The target was D,D-heptose 1,7-bisphosphate phosphatase, an enzyme of bacterial heptose biosynthesis. The binding site lay mainly on the helices, strand and loops near its C-terminus.

Target sequence: MKKAIFLDRDGTINVEKDYLYRIEDFVFEDGVIEGLKILKELGYIFIVVTNQSGIARGYYTEKDVEVLNLHIQEILAKEGICIEKFYYCPHHAEKGIGKYKVECNCRKPKTGMLDSGVEEFDIDREASYMVGDNISDLQAGINAGMKPILVTTGHGANHLDEAMKLNAKIYPSLYDFAMALKIKK

The starting design was a 70-residue minibinder with two helices and an arginine-rich tail: QRLSRKYRRAHTQVVKHALEQLEDGEMTPEEADEFLDRELDRLGRQFARQVRAANAASGGGRRRRRRRRR

This is the structural model for those sequences.
């Protein structure tokens, strides 16, 4: 079995810009590429799991999300980093329009995207982390049997008390998490 | 925000100290791991208290931002 870092996208990998879908608006959070290189050296593979309710709300399309994810992958590939797969949830049971107004099993804090990654890539849940800037990320990680990590980029500083209640470790960024984990060897 | 920058700087200093102690042979890997767990947890709790205090002083964030559900 493999060990993985499951990653939220917005506010963890990239600067949060509320319903980000355009390539020209995409900016990596500071140190993300360096952090991913460290985590790769420690033997982790990477899987992105992202709620994309902007699709459900009609603000952008599944193709927009797929195009942006491919752009991210292309940049990371030039740095020797591979995201094994980008999973996204296009649904919202209450705010969705049309076919996206669905009660699904994939929207975090539900585990559908994480479970798919575990099955597809043969992941050891207990050796793996879920890293995000929101409570839904932490709870999805816990529900999936993974170790929850809060980063305080994006919206993370709004969730400090609840993260501590959930026993999630807290770091200023993905880079800072990677550096701390590296010391553990 | 200023609190976030202070938190990040303090966090970086703790990690740097642990790396220096490991390199100098003043800590074992186990000691460095325990030091990091303790000190980074303390910094996180301190940051949480500071954020709570700042929010209380400002009236609990009267300017609301839309929150994206993920």
């Amino acid at each position: 079995m493999k060990k993985a870092i499951f990653l939220d996208r917005d506010g963890t990998i990239n600067v949060e810009k509320d319903y980000l879908y355009r390539i020209e608006d995409f900016v990596f959070e500071d140190g993300v590429i360096e952090g991913l290189k460290i985590l790769k050296e420690l033997g982790y593979i990477f899987i992105v799991v992202t709620n994309q309710s902007g699709i459900a709300r009609g603000y952008y399309t599944e193709k927009d999300v797929e195009v942006l994810n491919l752009h991210i992958q292309e940049i990371l590939a030039k740095e020797g980093i591979c995201i094994e797969k980008f999973y996204y949830c296009p649904h919202h049971a209450e705010k969705g329009i049309g076919k996206y107004k669905v009660e699904c099993n994939c929207r975090k804090p539900k585990t559908g995207m994480l479970d798919s990654g575990v099955e597809e890539f043969d992941i050891d849940r207990e050796a793996s982390y879920m890293v995000g800037d929101n409570i839904s990320d932490l709870q999805a990680g816990i529900n999936a049997g993974m170790k929850p990590i809060l980063v305080t980029t994006g919206h993370g500083a709004n969730h400090l008390d609840e993260a501590m209640k959930l026993n999630a470790k807290i770091y200023p960024s993905l880079y800072d998490f990677a550096m701390a984990l590296k010391i553990k060897k | 925000q200023r609190l976030s920058r202070k938190y990040r700087r303090a966090h970086t200093q703790v990690v740097k100290h642990a790396l220096e102690q490991l390199e100098d042979g003043e800590m074992t890997p186990e000691e460095a791991d325990e030091f990091l767990d303790r000190e980074l947890d303390r910094l996180g709790r301190q940051f949480a208290r500071q954020v709570r205090a700042a929010n209380a002083a400002s009236g609990g964030g009267r300017r609301r931002r839309r929150r994206r559900r993920r």

Each candidate added substitutions to the current lead, initially this design, and was compared with it. All structures and outcomes were computed predictions, with no affinity measurements behind them.

The first candidate combined R8L, R66I and R70N. Binder R8, in the first helix, rested on target P172. In the tail, R66 had no stable partner, while R70 formed salt bridges with target D8, E16 and D133. The combination was computed to be unfavorable. L8 kept the proline contact and I66 reached target H155, but N70 retained only a backbone hydrogen bond to target N51. Withdrawing a positive charge from that acidic pocket may have contributed.

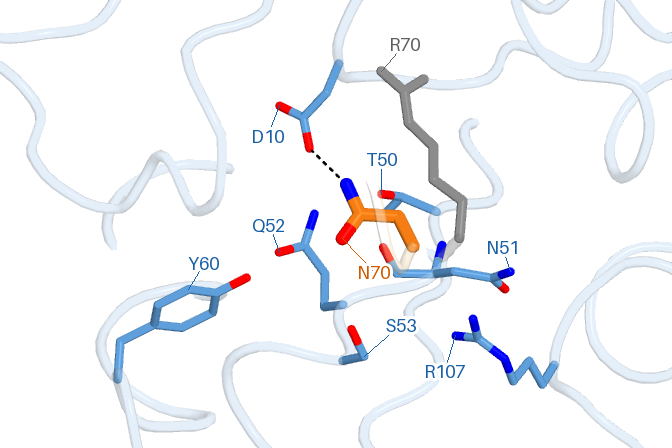
R70N near target D10, N51 and S53, with the old side chain gray, the new one orange and target residues blue. These views use one predicted model apiece and draw its polar contacts as dashes; the description keeps to bonds found in a majority of the models.

Next came F47Y and A48Q in the second helix, with R67L and R68A in the tail. F47 lay against target T152, A157 and L160, and A48 against L160 and M164; R67 grazed target N158, and R68 met Y19. This set was predicted to be unfavorable. Y47 preserved the ring's contacts and Q48 added a hydrogen bond to target D161, but A68 lost Y19. The tail's losses may have outweighed the new bond.

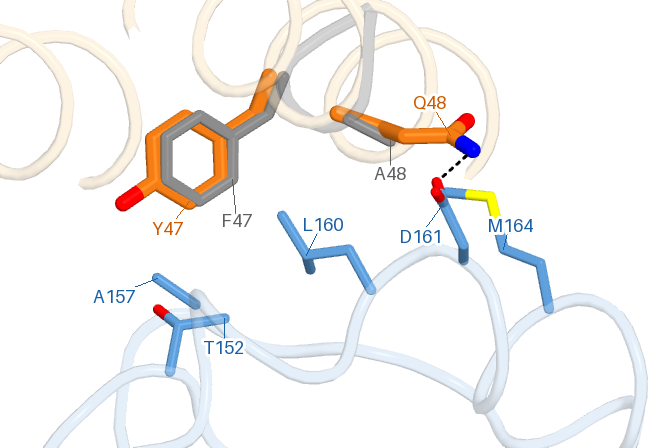
F47Y and A48Q beside target T152, A157, L160, D161 and M164.

F47Y was then joined by D37E, V51Y and R67G. In the second helix, D37 had paired with target K184 and V51 had touched L160. The computed effect was essentially neutral. E37 switched its salt bridge to target K169, while Y51 added contact with A157 and a hydrogen bond to N158. The patch seemed to accommodate tyrosine, although the extra contacts brought no net benefit.

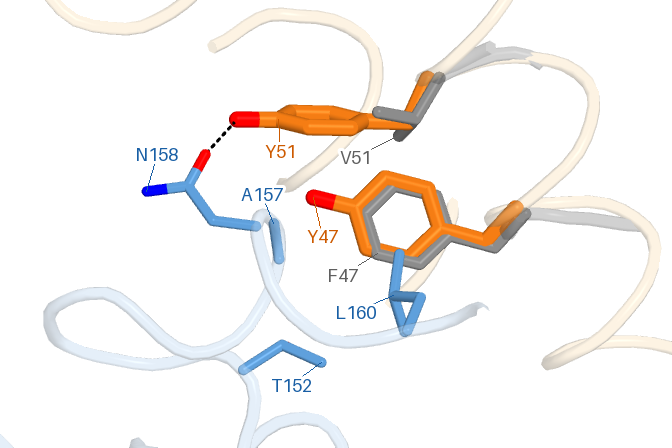
F47Y and V51Y with target T152, A157, N158 and L160.

L19Y, A32L and D33G altered residues facing the target's terminal helix, where binder L19 contacted I183, A32 brushed it, and D33 formed a salt bridge with K184. The result was computed to be strongly unfavorable. Both enlarged side chains met I183 and Y19 also reached target M179, but the salt bridge vanished and the binder shifted. Added bulk, lost charge or glycine's tendency to weaken helices could each have been responsible.

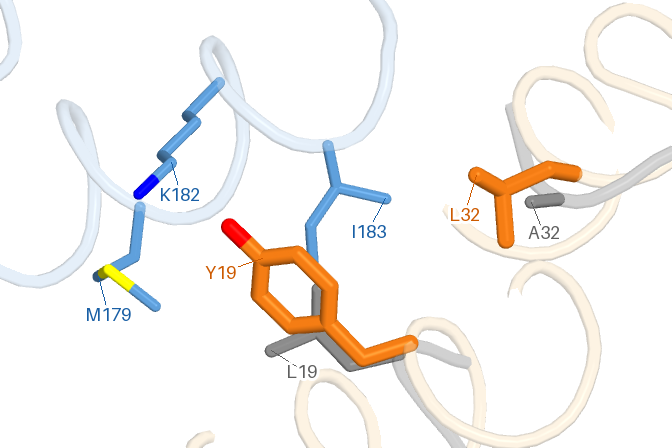
L19Y and A32L facing target M179, K182 and I183.

Another candidate carried Y7G, L19M, R67D and R69E. Binder Y7 had rested on target P172 and hydrogen-bonded to the I170 backbone, while the R69 backbone bonded to target S53; L19 and R67 lay at I183 and N158. These substitutions were computed to be highly unfavorable, and the binder could not be placed reliably. Replacing an aromatic helix residue with glycine was one plausible cause, and reversing charges in the tail another.

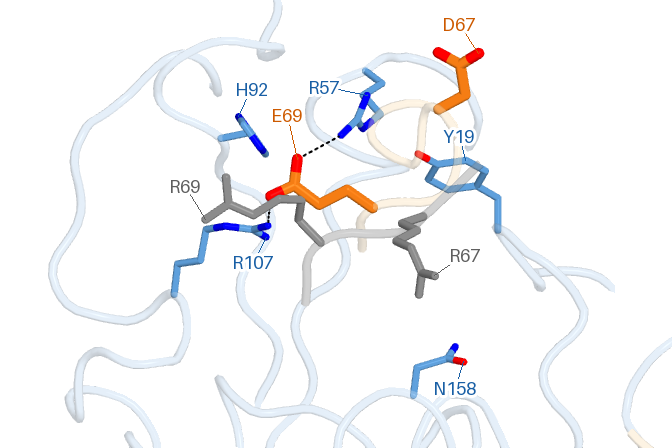
R69E and R67D near target Y19, R57 and N158.

D33Q, D37E and L40M all fell in the second helix, where both aspartates paired with target K184 and L40 lightly touched Y171 and A180. The prediction was strongly unfavorable, with no dependable binding arrangement. Since D37E had appeared in a neutral candidate, disturbing both aspartates together, or introducing methionine, seemed the likelier cause.

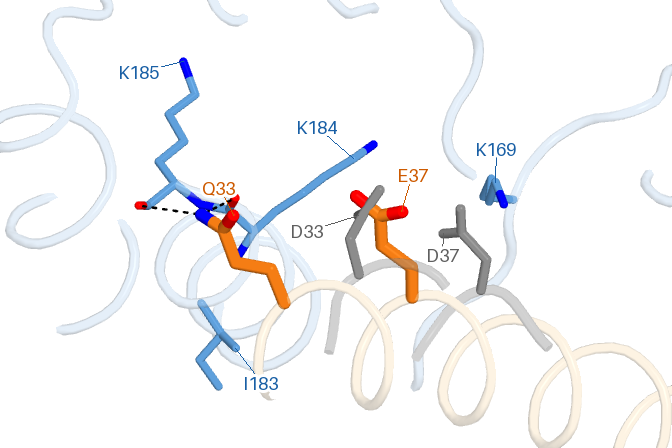
D33Q and D37E near target K169, I183 and K184.

Y7A, R8Y and R67L changed both first-helix residues mentioned at target P172, along with the tail arginine near N158. This candidate was also computed to be highly unfavorable, and its position on the target was uncertain. A tyrosine at position 8 apparently could not make up for the side chains removed.

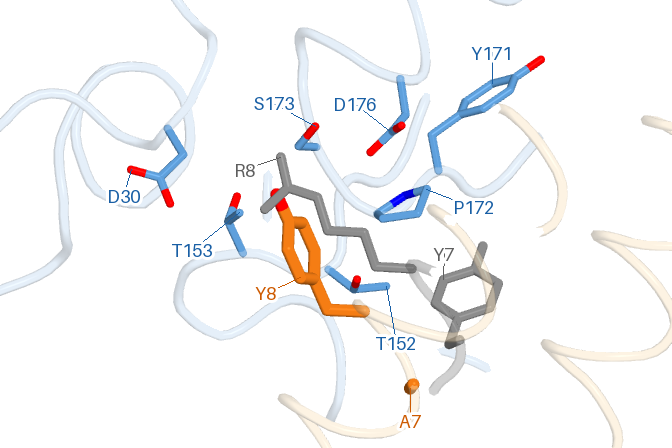
R8Y and Y7A around target D30, Y171, P172 and D176.

L19Q, D33E and F47Y revisited, respectively, the contact with target I183, the salt bridge to K184 and the ring on T152, A157 and L160. Together they were computed to be favorable, and all three were carried into the current lead. Q19 still met I183, E33 lay against K184 without a salt bridge, and Y47 touched T152 and L160. Binder L36 gained contact with K184, while Y7 lost its hydrogen bond to I170. These contacts did not readily explain the gain.

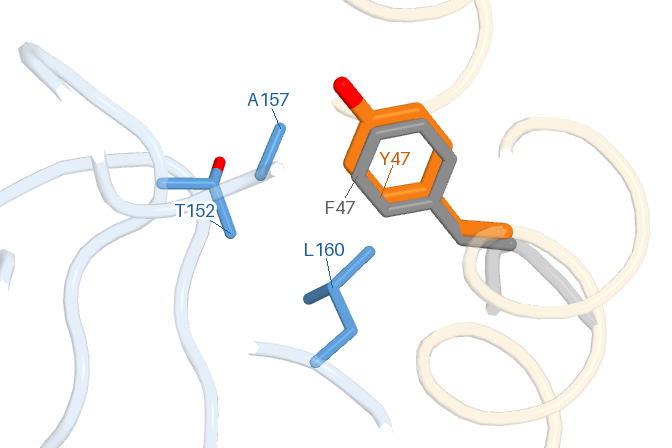
F47Y against target T152, A157 and L160.

On this background, R8K, V15L and L40Q were tested. R8 had contacted target P172 and V15 had contacted M179 and I183, while L40 skimmed Y171 and A180. The computed outcome was strongly unfavorable. Yet K8 gained a salt bridge to target D176, L15 reached A180, and Q40 hydrogen-bonded to Y171. The contacts left the loss unexplained, although leucine may have crowded position 15.

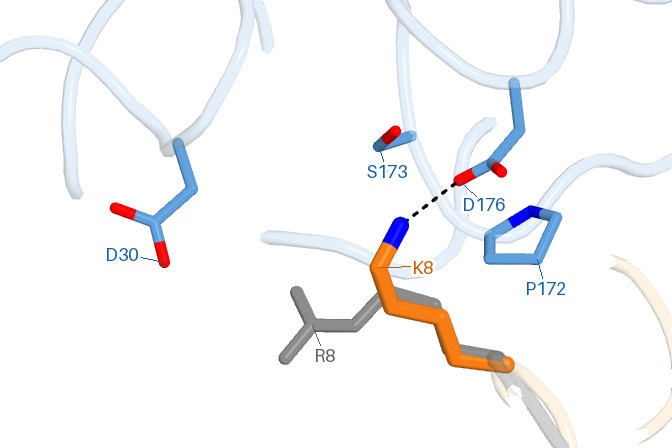
R8K beside target D30, P172 and D176.

The following candidate comprised H11N, Q19E, Y47F and N55D. Binder H11 sat on target Y171 and P172, Q19 on I183, and Y47 on T152 and L160, whereas N55 had no lasting contact. A large unfavorable change was predicted. N11 lost Y171, while the other substituted positions were unchanged in their contacts. This suggested a role for the histidine ring, though the added negative charges could also have mattered.

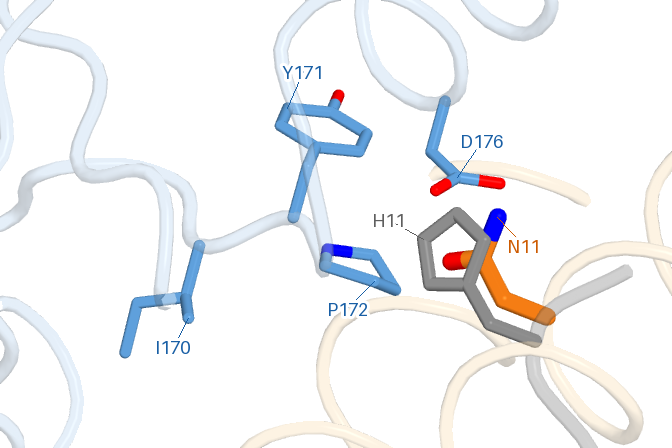
H11N beside target I170, Y171, P172 and D176.

H11F, V15R, Q19L and D24E ran along the first helix. H11, V15 and Q19 had covered target Y171, P172, M179 and I183, and D24 had no regular partner. The set was computed to be unfavorable. F11 kept its neighbors and added target D176, R15 remained on M179 and I183, and L19 only grazed I183. Placing arginine's charge against nonpolar side chains may have been costly.

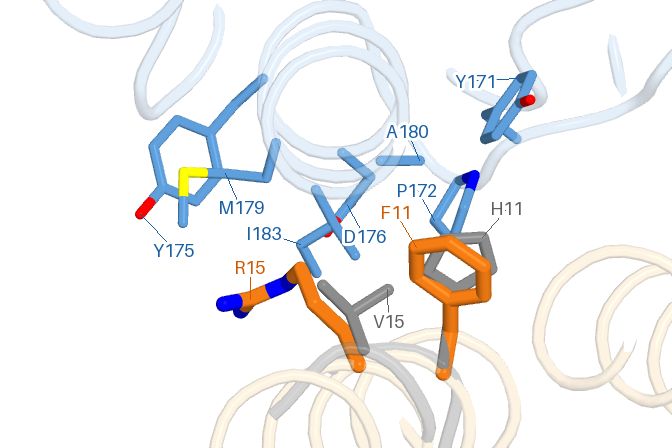
H11F and V15R along target Y171, P172, D176, M179 and I183.

Y7L, E33R and Y47W replaced residues touching target P172, K184, and T152 and L160, respectively. They proved strongly unfavorable in the computation, which yielded no trustworthy placement. Repulsion between R33 and the target lysine was conceivable, as was a poor fit after losing one ring and enlarging another.

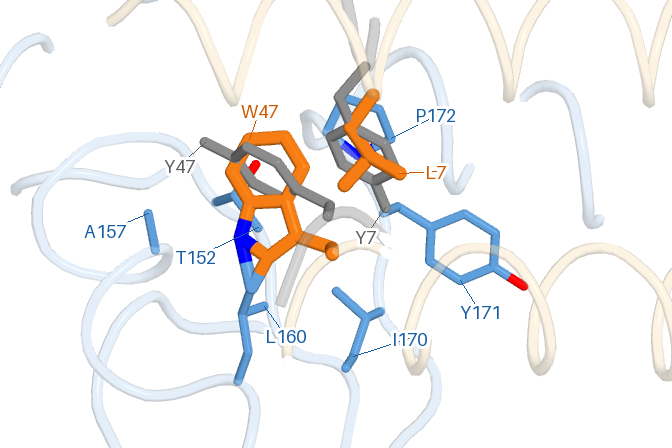
Y47W and Y7L near target T152, L160, Y171 and P172.

R8L, V15A, D37E and Y47R affected the contacts with target P172, the M179 and I183 surface, the K184 charge, and the T152 and L160 patch. This combination was computed to be very unfavorable, and the complex could not be modelled with confidence. Shrinking the valine and exchanging an aromatic ring for a charge may have weakened nonpolar packing on both helices.

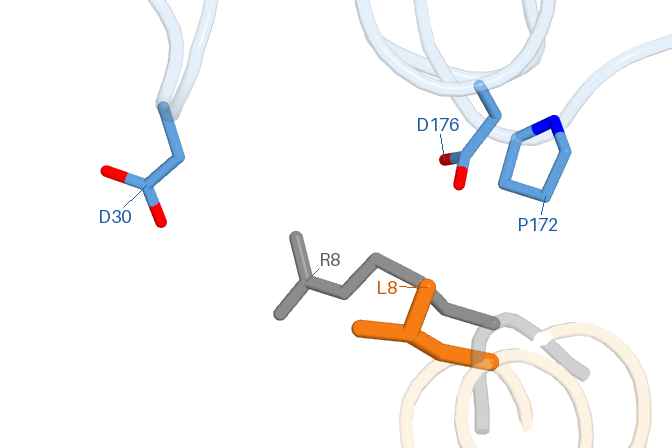
R8L near target D30, P172 and D176, with the variant laid onto the earlier design's pose.

A further candidate grouped D37N, L40E, Y47R and R52V. Binder D37 and R52 had formed salt bridges with target K184 and D161, L40 lay loosely by Y171 and A180, and Y47 covered T152 and L160. The predicted effect was strongly unfavorable. E40 paired with target K169 and K184, and N37 hydrogen-bonded to K184. However, R47 lost T152, V52 scarcely reached D161, and binder V51 left L160. Losses at that end of the helix probably outweighed the new polar contacts.

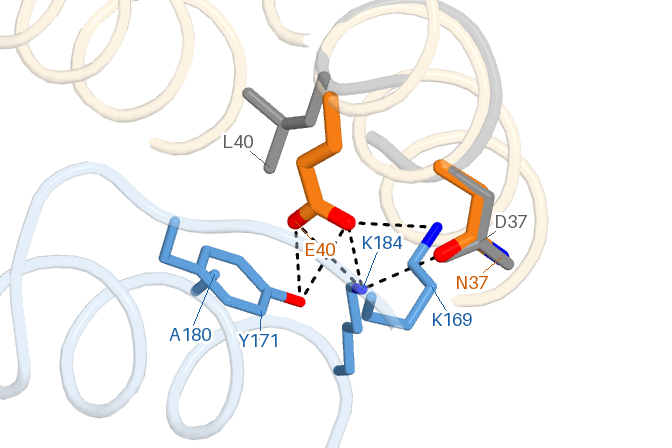
L40E and D37N with target K169, Y171, A180 and K184.

S4F, A32T, L40Q and G44A changed residues with little prior involvement: S4 and G44 had no persistent contacts, A32 brushed target I183, and L40 skimmed Y171 and A180. The candidate was computed to be favorable and became the current lead. F4 settled on target T153 and P172, A44 met I170, and T32 remained marginal. Q40 lay against target K169 and Y171 and hydrogen-bonded to the I170 backbone. Binder Y7 and H11 broadened their contacts, although V51 left L160. Fuller coverage of the strand and adjoining loops, perhaps with a steadier helix from alanine, could explain the gain. L40Q had also occurred in a strongly unfavorable candidate, so it could not be credited alone.

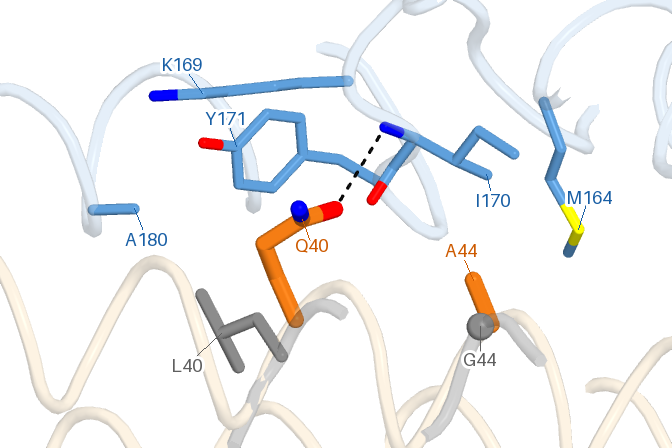
L40Q and G44A beside target M164, K169, I170 and Y171.

This candidate was the best overall, with a confidently predicted interface, and differed from the start by S4F, L19Q, A32T, D33E, L40Q, G44A and F47Y.

Final sequence: QRLFRKYRRAHTQVVKHAQEQLEDGEMTPEETEEFLDREQDRLARQYARQVRAANAASGGGRRRRRRRRR

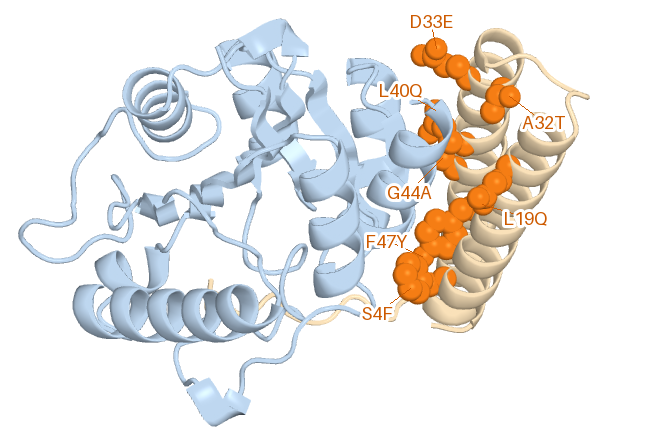
The final complex, with the target pale blue, the binder pale orange and side chains that differ from the start as orange spheres.

Because substitutions always came in groups, preferences at single positions remained inferences. The predictions favored ring-bearing side chains at binder positions 4, 7 and 11 around target Y171 and P172, and tyrosine at 47 on T152, A157 and L160. Along the target strand, they favored glutamine at 40 bonding to the backbone, together with a small alanine at 44. Binder V15, Q19 and L36 supplied uncharged cover for target M179 and I183. Complementary charges bordered these patches, with acidic residues at 33 and 37 by target K184, D37 also reaching K169, and binder R8 and R52 pairing with D30 and D161. The predictions disfavored combinations that removed Y7, replaced V15, put arginine or tryptophan at 47, or gave up the acid at 33, and extra contacts alone were no assurance of better predicted binding.